Biochemist: The target is a DUF2384 domain-containing protein from Alphaproteobacteria: MSAAKSVAAAVSGSIDTAQTRDALEIFSEIAEHWGLSTDQQINLLGSPARSTFFKWKKEGGTLPADTQERLSHIYSIYKALEILLPDTSVADGWMKRSNRAFAGESALERALTGLSGVYEVRRYLDAQRG

The starting binder is a nanobody: EVQLVESGGGLVQAGGSLRLSCAASGSIEDLDAMGWYRQAPGKQRVVVASISVDGGTSYSNSVKGRFTISRDNAKNTVYLQMNSLKPEDTAVYYCWLVLVQGKTYWGQGTQVTVSS

Predicted complex (target, then binder):
């Protein structure tokens, strides 16, 4: 509920230093909903060093453009799932469930391959909303 | 096209039980989850329970411990066992089915009325 509202705000704007902690808080809430390990979270953000990842969460800082783009896609994926699926627990589990559109792998497995994989998942969901 | 048919609704006294069934038919490819919503008079539809294809279940807080959702693995049929019914459970109960691509189908609803 609160994650969905915060995600909408983050998608509409660029992220400055004061907003980095808020953006990572939102991402951490999404990660909790999706049941992501720390390594998976780091991967989805563009594989920063672990110390950098934890520094961003604790103190903020300037996010690389690649990481900002990844966050935008991740927020859009989360929002699309909330719109498309009738139950929050079904929506939260969707990323890990096997999917024929991804050759029997999960959308999460596809997203972990890189930025193009994250974008592929976003595009798939956007097409279903259409 | 998928069609959903609910059954098992009715009038019951508080403390009683009902079992709802929902049978899905038609072209069901890549089922993701089935579940139940309910809508009380003058209120929004709210989630009651869901079951995903891999067996995971979820319940709203208002029904936990009293309601049990289950699915027949051989058929696309979902059940809702409703025990210890209260007047606040009075609503139209809607079955739903969602495919992996997010397409959701709804049943016509079945009335459950719990009298005190």

Where do they meet?

Structural biologist: Mainly along target residues L84 to R100, with Y124, L125 and Q128 on a nearby helix. The binder's acidic CDR1 faces two target arginines: E29 and D30 pair with R100, and D32 with R97. CDR2 hydrogen-bonds to target D87 and S89, while CDR3 covers target L85 and P86 and reaches W94. Numbering is sequential along each chain, with no antibody scheme. All structures and binding changes here come from a model's predictions, not from measurement.

Biochemist: What does the first trial, D32G in CDR1, do?

Structural biologist: Predicted binding is much weaker. Glycine removes the side chain that pairs with target R97, and the binder cannot be placed reliably. Leaving that spot empty, and perhaps loosening the loop, may be the cost.

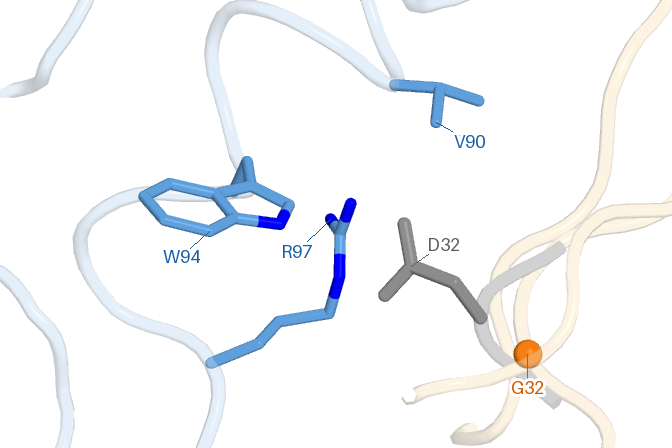
D32G laid onto the earlier pose near target V90, W94 and R97, with the old side chain gray, the new orange and target residues blue. The close-ups each come from a single predicted structure, whose polar contacts are dashed; a bond that most other predictions lack is treated as absent in the text.

Biochemist: And T104L, in CDR3?

Structural biologist: It is computed to be strongly unfavorable. Threonine only grazes target L84 and P86, yet with leucine no dependable complex emerges. Such light contacts don't explain so large a loss.

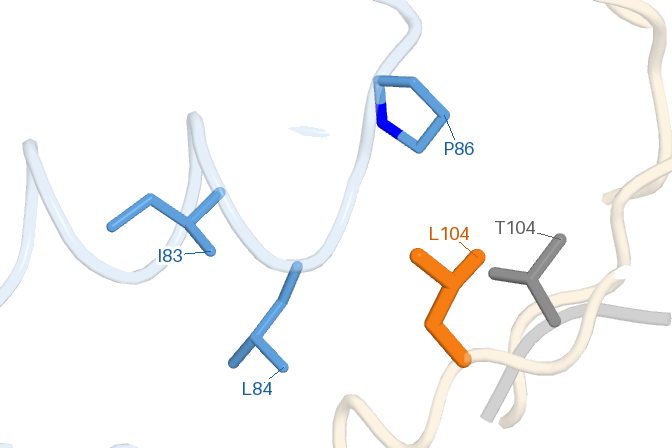
T104L beside target I83, L84 and P86.

Biochemist: What about D30E in CDR1 with W96L in CDR3?

Structural biologist: Predicted binding is far weaker, and the docking is uncertain. Glutamate keeps the charge facing target R100 but lengthens its reach, while leucine offers less surface than the tryptophan lying against target P86 and D87. Either substitution could be responsible.

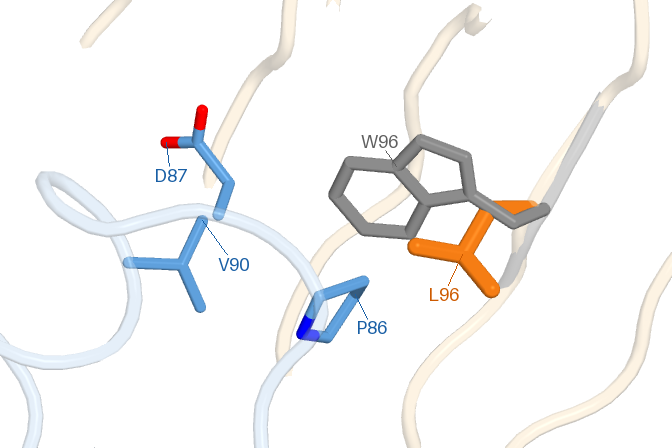
W96L laid onto the earlier pose, with target P86, D87 and V90.

Biochemist: How do D30A and D32N fare together?

Structural biologist: The pair is computed to be highly unfavorable. It neutralizes the side chains that form salt bridges with target R100 and R97, and no convincing arrangement remains. Lost charge complementarity is a plausible cause, though I can't apportion it.

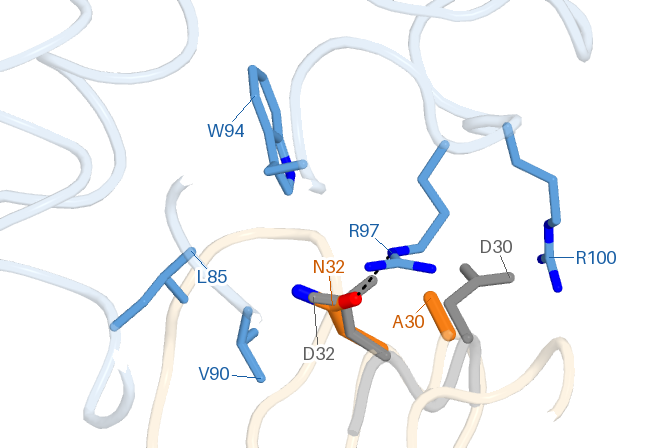
D30A and D32N with target L85, V90, W94, R97 and R100.

Biochemist: What does W96D do by itself?

Structural biologist: It makes predicted binding much weaker, with the binder's position unresolved. A broad ring against target P86 and D87 becomes a small acid, which probably sacrifices packing and may repel D87.

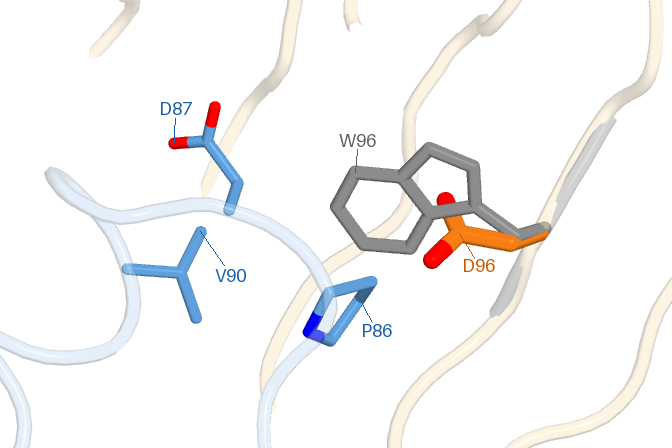
W96D laid onto the earlier pose, near target P86, D87 and V90.

Biochemist: And D32P, with S52K in CDR2?

Structural biologist: That trial is computed to be very unfavorable, so the starting design remains the baseline. Proline removes the salt bridge to target R97 and constrains the backbone. Lysine adds positive charge where serine just brushes that arginine. Both could hurt, but there is no trustworthy structure to consult.

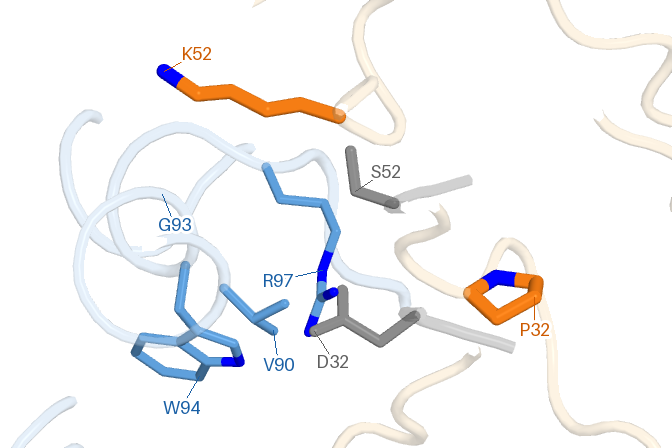
D32P and S52K with target V90, G93, W94 and R97.

Biochemist: What happens with V100N and G102L, both in CDR3?

Structural biologist: Predicted binding is stronger, and both enter the baseline. Asparagine keeps valine's backbone hydrogen bond to target W94 and its packing against N99. Where glycine hardly reaches target L84 and L85, leucine settles against them and against L81, W94 and Q128, while binder Q101 loses its Q128 contact. Covering this largely hydrophobic patch is a likely benefit, but neither substitution is tested alone.

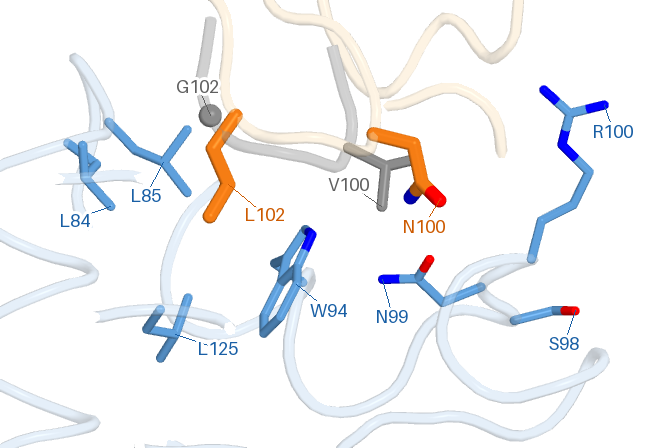
V100N and G102L with target L84, L85, W94, S98, N99, R100 and L125.

Biochemist: On that baseline, what does D32Y do?

Structural biologist: It is computed to be favorable and is carried forward. The salt bridge to target R97 gives way to a ring lying against V90, W94 and R97, with hydrogen bonds to the V90 and W94 backbone. Binder D54 now pairs with R97, and binder N100 hydrogen-bonds to R97 and the target's S98 backbone. Some packing goes: N100 leaves target N99, and binder L102 leaves L81 and L84. My inference is that tyrosine adds close fit while other residues satisfy the arginine.

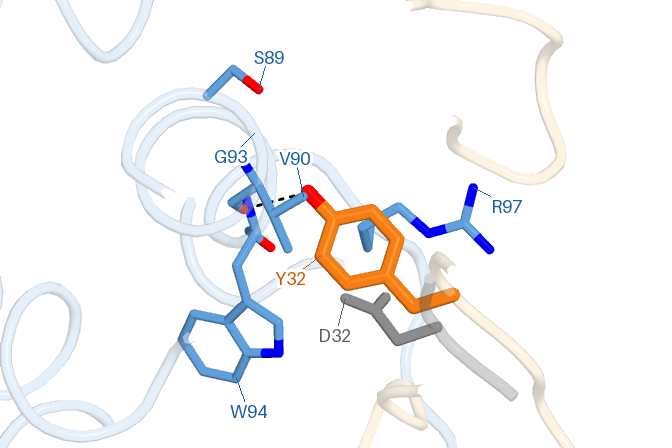
D32Y among target S89, V90, G93, W94 and R97.

Biochemist: How about D30G?

Structural biologist: Predicted binding becomes far weaker. Aspartate pairs with target R100, whereas glycine makes no lasting contact. This single substitution suggests the salt bridge matters, although extra loop flexibility could contribute.

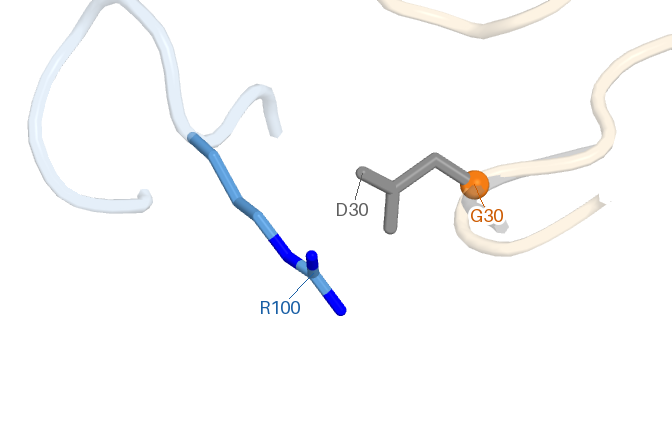
D30G beside target R100.

Biochemist: And E29W with D30Y?

Structural biologist: Together they are computed to be strongly unfavorable. Both acidic partners of target R100 become aromatic, and the binder finds no clear placement. Rings can stack against arginine, but here they apparently don't replace the charges.

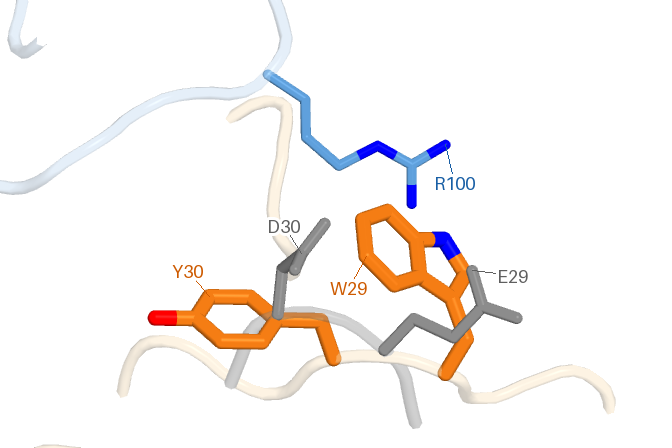
E29W and D30Y beside target R100.

Biochemist: What about D54W in CDR2 with T104W in CDR3?

Structural biologist: Predicted binding is much weaker, and the geometry is in doubt. Binder D54's salt bridge with target R97 is removed, and a bulky ring replaces the threonine skimming target L84 and P86. Lost charge, crowding or both might account for it.

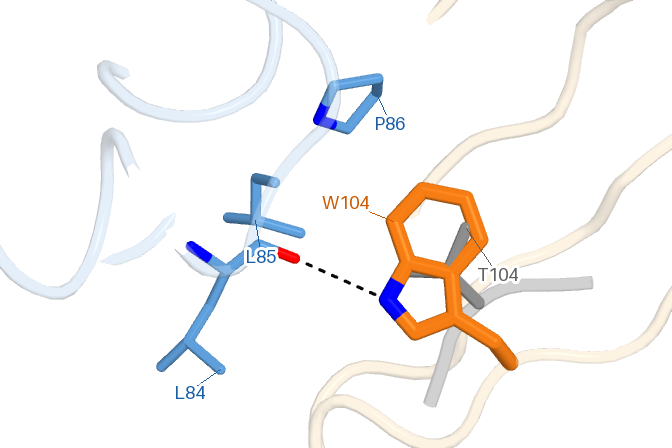
T104W near target L84, L85 and P86.

Biochemist: What comes of L31H and Y32M in CDR1?

Structural biologist: This trial is computed to be highly unfavorable. Methionine still rests against target V90, W94 and R97 but lacks tyrosine's hydrogen bonds. Histidine loses leucine's faint contact with R97. Elsewhere, binder E29 loses its salt bridge to target R100, though L102 regains target L81. The missing polar interactions may explain the result, without singling out either substitution.

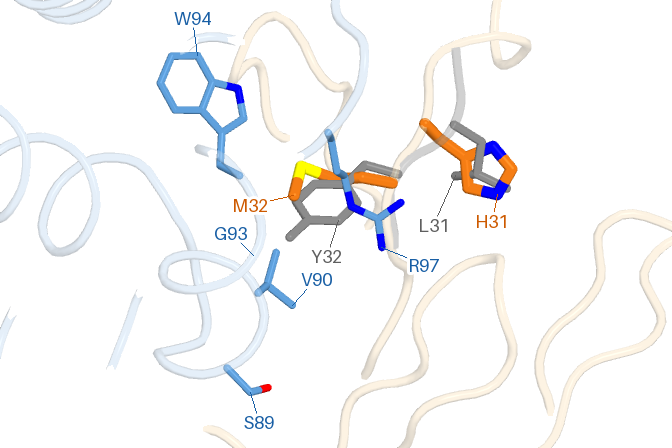
L31H and Y32M with target S89, V90, G93, W94 and R97.

Biochemist: And T104Q?

Structural biologist: Predicted binding is stronger, so it joins the baseline. Threonine's glancing contact becomes a hydrogen bond to the backbone of target L84. The gain comes despite binder Y37 losing its hydrogen bond and packing with target P86, and binder S50 its packing with D87. Glutamine seems to combine reach with a polar tip, where threonine is shorter, leucine nonpolar and tryptophan much bulkier.

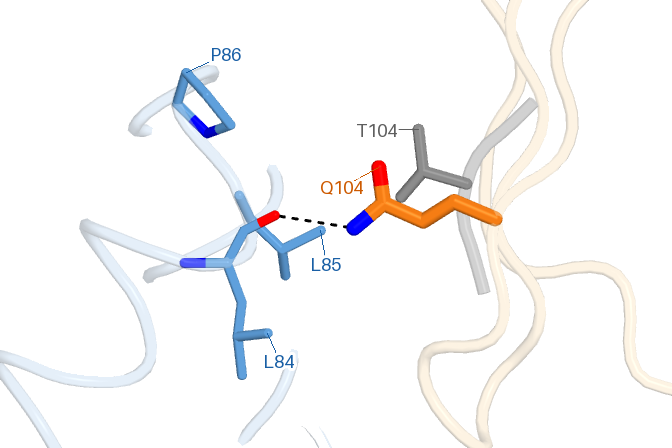
T104Q near target L84, L85 and P86.

Biochemist: What does Y32F do?

Structural biologist: It is computed to be unfavorable, and tyrosine stays. Phenylalanine keeps the packing against target V90, W94 and R97 and adds G93, but the hydrogen bonds to the target backbone disappear. Binder Y37 regains target P86, while L102 loses target Q128. Since the residues differ only by a hydroxyl, that group appears to contribute beyond the ring.

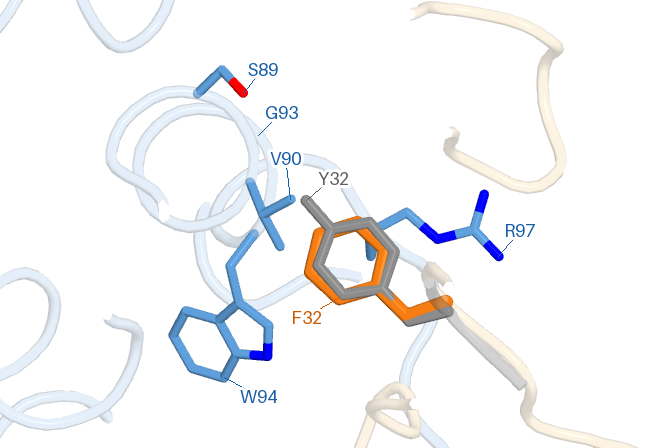
Y32F among target S89, V90, G93, W94 and R97.

Biochemist: How about S50V in CDR2 with L102I in CDR3?

Structural biologist: Predicted binding is far weaker. Valine touches target D87 but cannot supply serine's hydrogen bond. Isoleucine keeps target L85 and W94, exchanging Q128 for L84. Binder V47 also loses D87, although binder S58 gains a hydrogen bond to it and Y37 contacts target P86. A nonpolar group beside the acid, or the altered branching at 102, could be the problem.

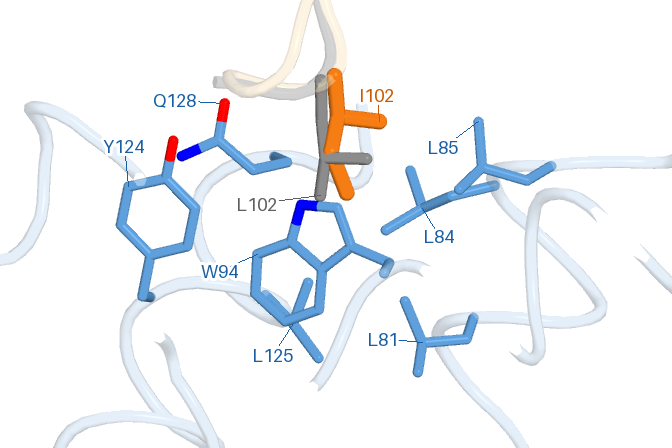
L102I with target L81, L84, L85, W94, Y124, L125 and Q128.

Biochemist: And Y32D with N100V, restoring both starting residues?

Structural biologist: The reversal is computed to be very unfavorable. Aspartate recovers its salt bridge to target R97 but gives up tyrosine's hold on V90 and W94. Valine keeps the backbone bond to W94 and touches R97 and N99, but lacks asparagine's hydrogen bonds to R97, S98 and N99. Binder Q101 trades a hydrogen bond with target Y124 for one with N99. This supports keeping Y32 and N100 together, without isolating asparagine's share.

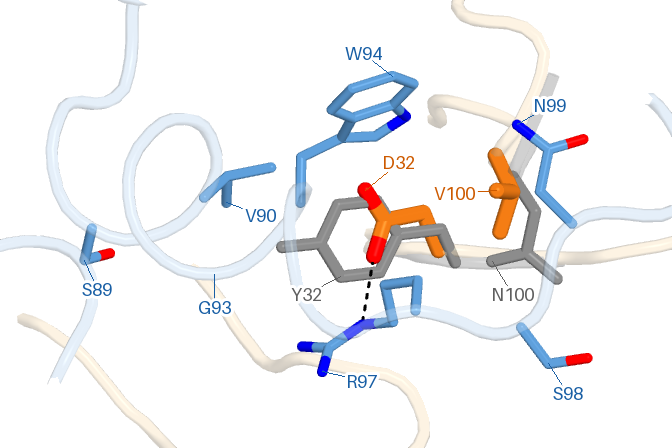
Y32D and N100V with target S89, V90, G93, W94, R97, S98 and N99.

Biochemist: Which design comes out best overall?

Structural biologist: The one carrying D32Y, V100N, G102L and T104Q, with a confidently modelled interface and far stronger predicted binding than the start: EVQLVESGGGLVQAGGSLRLSCAASGSIEDLYAMGWYRQAPGKQRVVVASISVDGGTSYSNSVKGRFTISRDNAKNTVYLQMNSLKPEDTAVYYCWLVLNQLKQYWGQGTQVTVSS

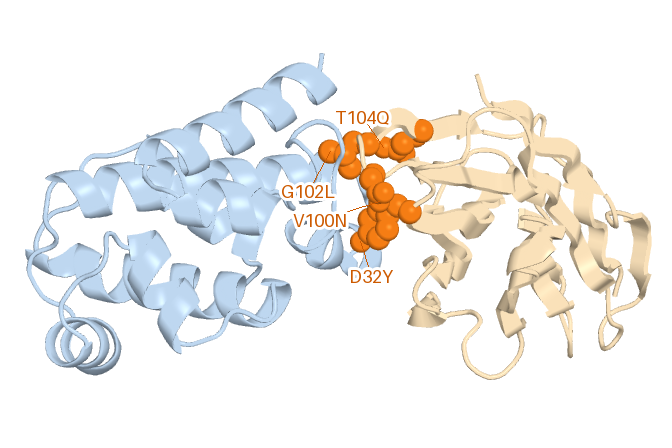
The whole final complex, with the target pale blue, the binder pale orange and side chains that differ from the start as orange spheres.

Biochemist: So what does this target want from a binder?

Structural biologist: The predictions favor acids facing its arginines: binder E29 and D30 for R100, and D54 for R97. At binder position 32 they favor tyrosine, whose ring and hydroxyl both engage the target around V90 and W94. In CDR3 they favor a large aromatic at 96 against target V90, asparagine at 100 for hydrogen bonds around R97, leucine at 102 over L85 and W94, and glutamine at 104 reaching the L84 backbone. A small hydrogen-bond donor at binder position 50 appears to suit target D87. Support at 29, 50, 54, 100 and 102 is less direct, since they change only in pairs.

The predictions argue against glycine at 30 or 32, removing the hydroxyl of Y32, aspartate at 96 and leucine at 104. Added hydrophobic surface seems to help where it meets a matching patch, provided the target's nearby charges and backbone groups still have polar partners.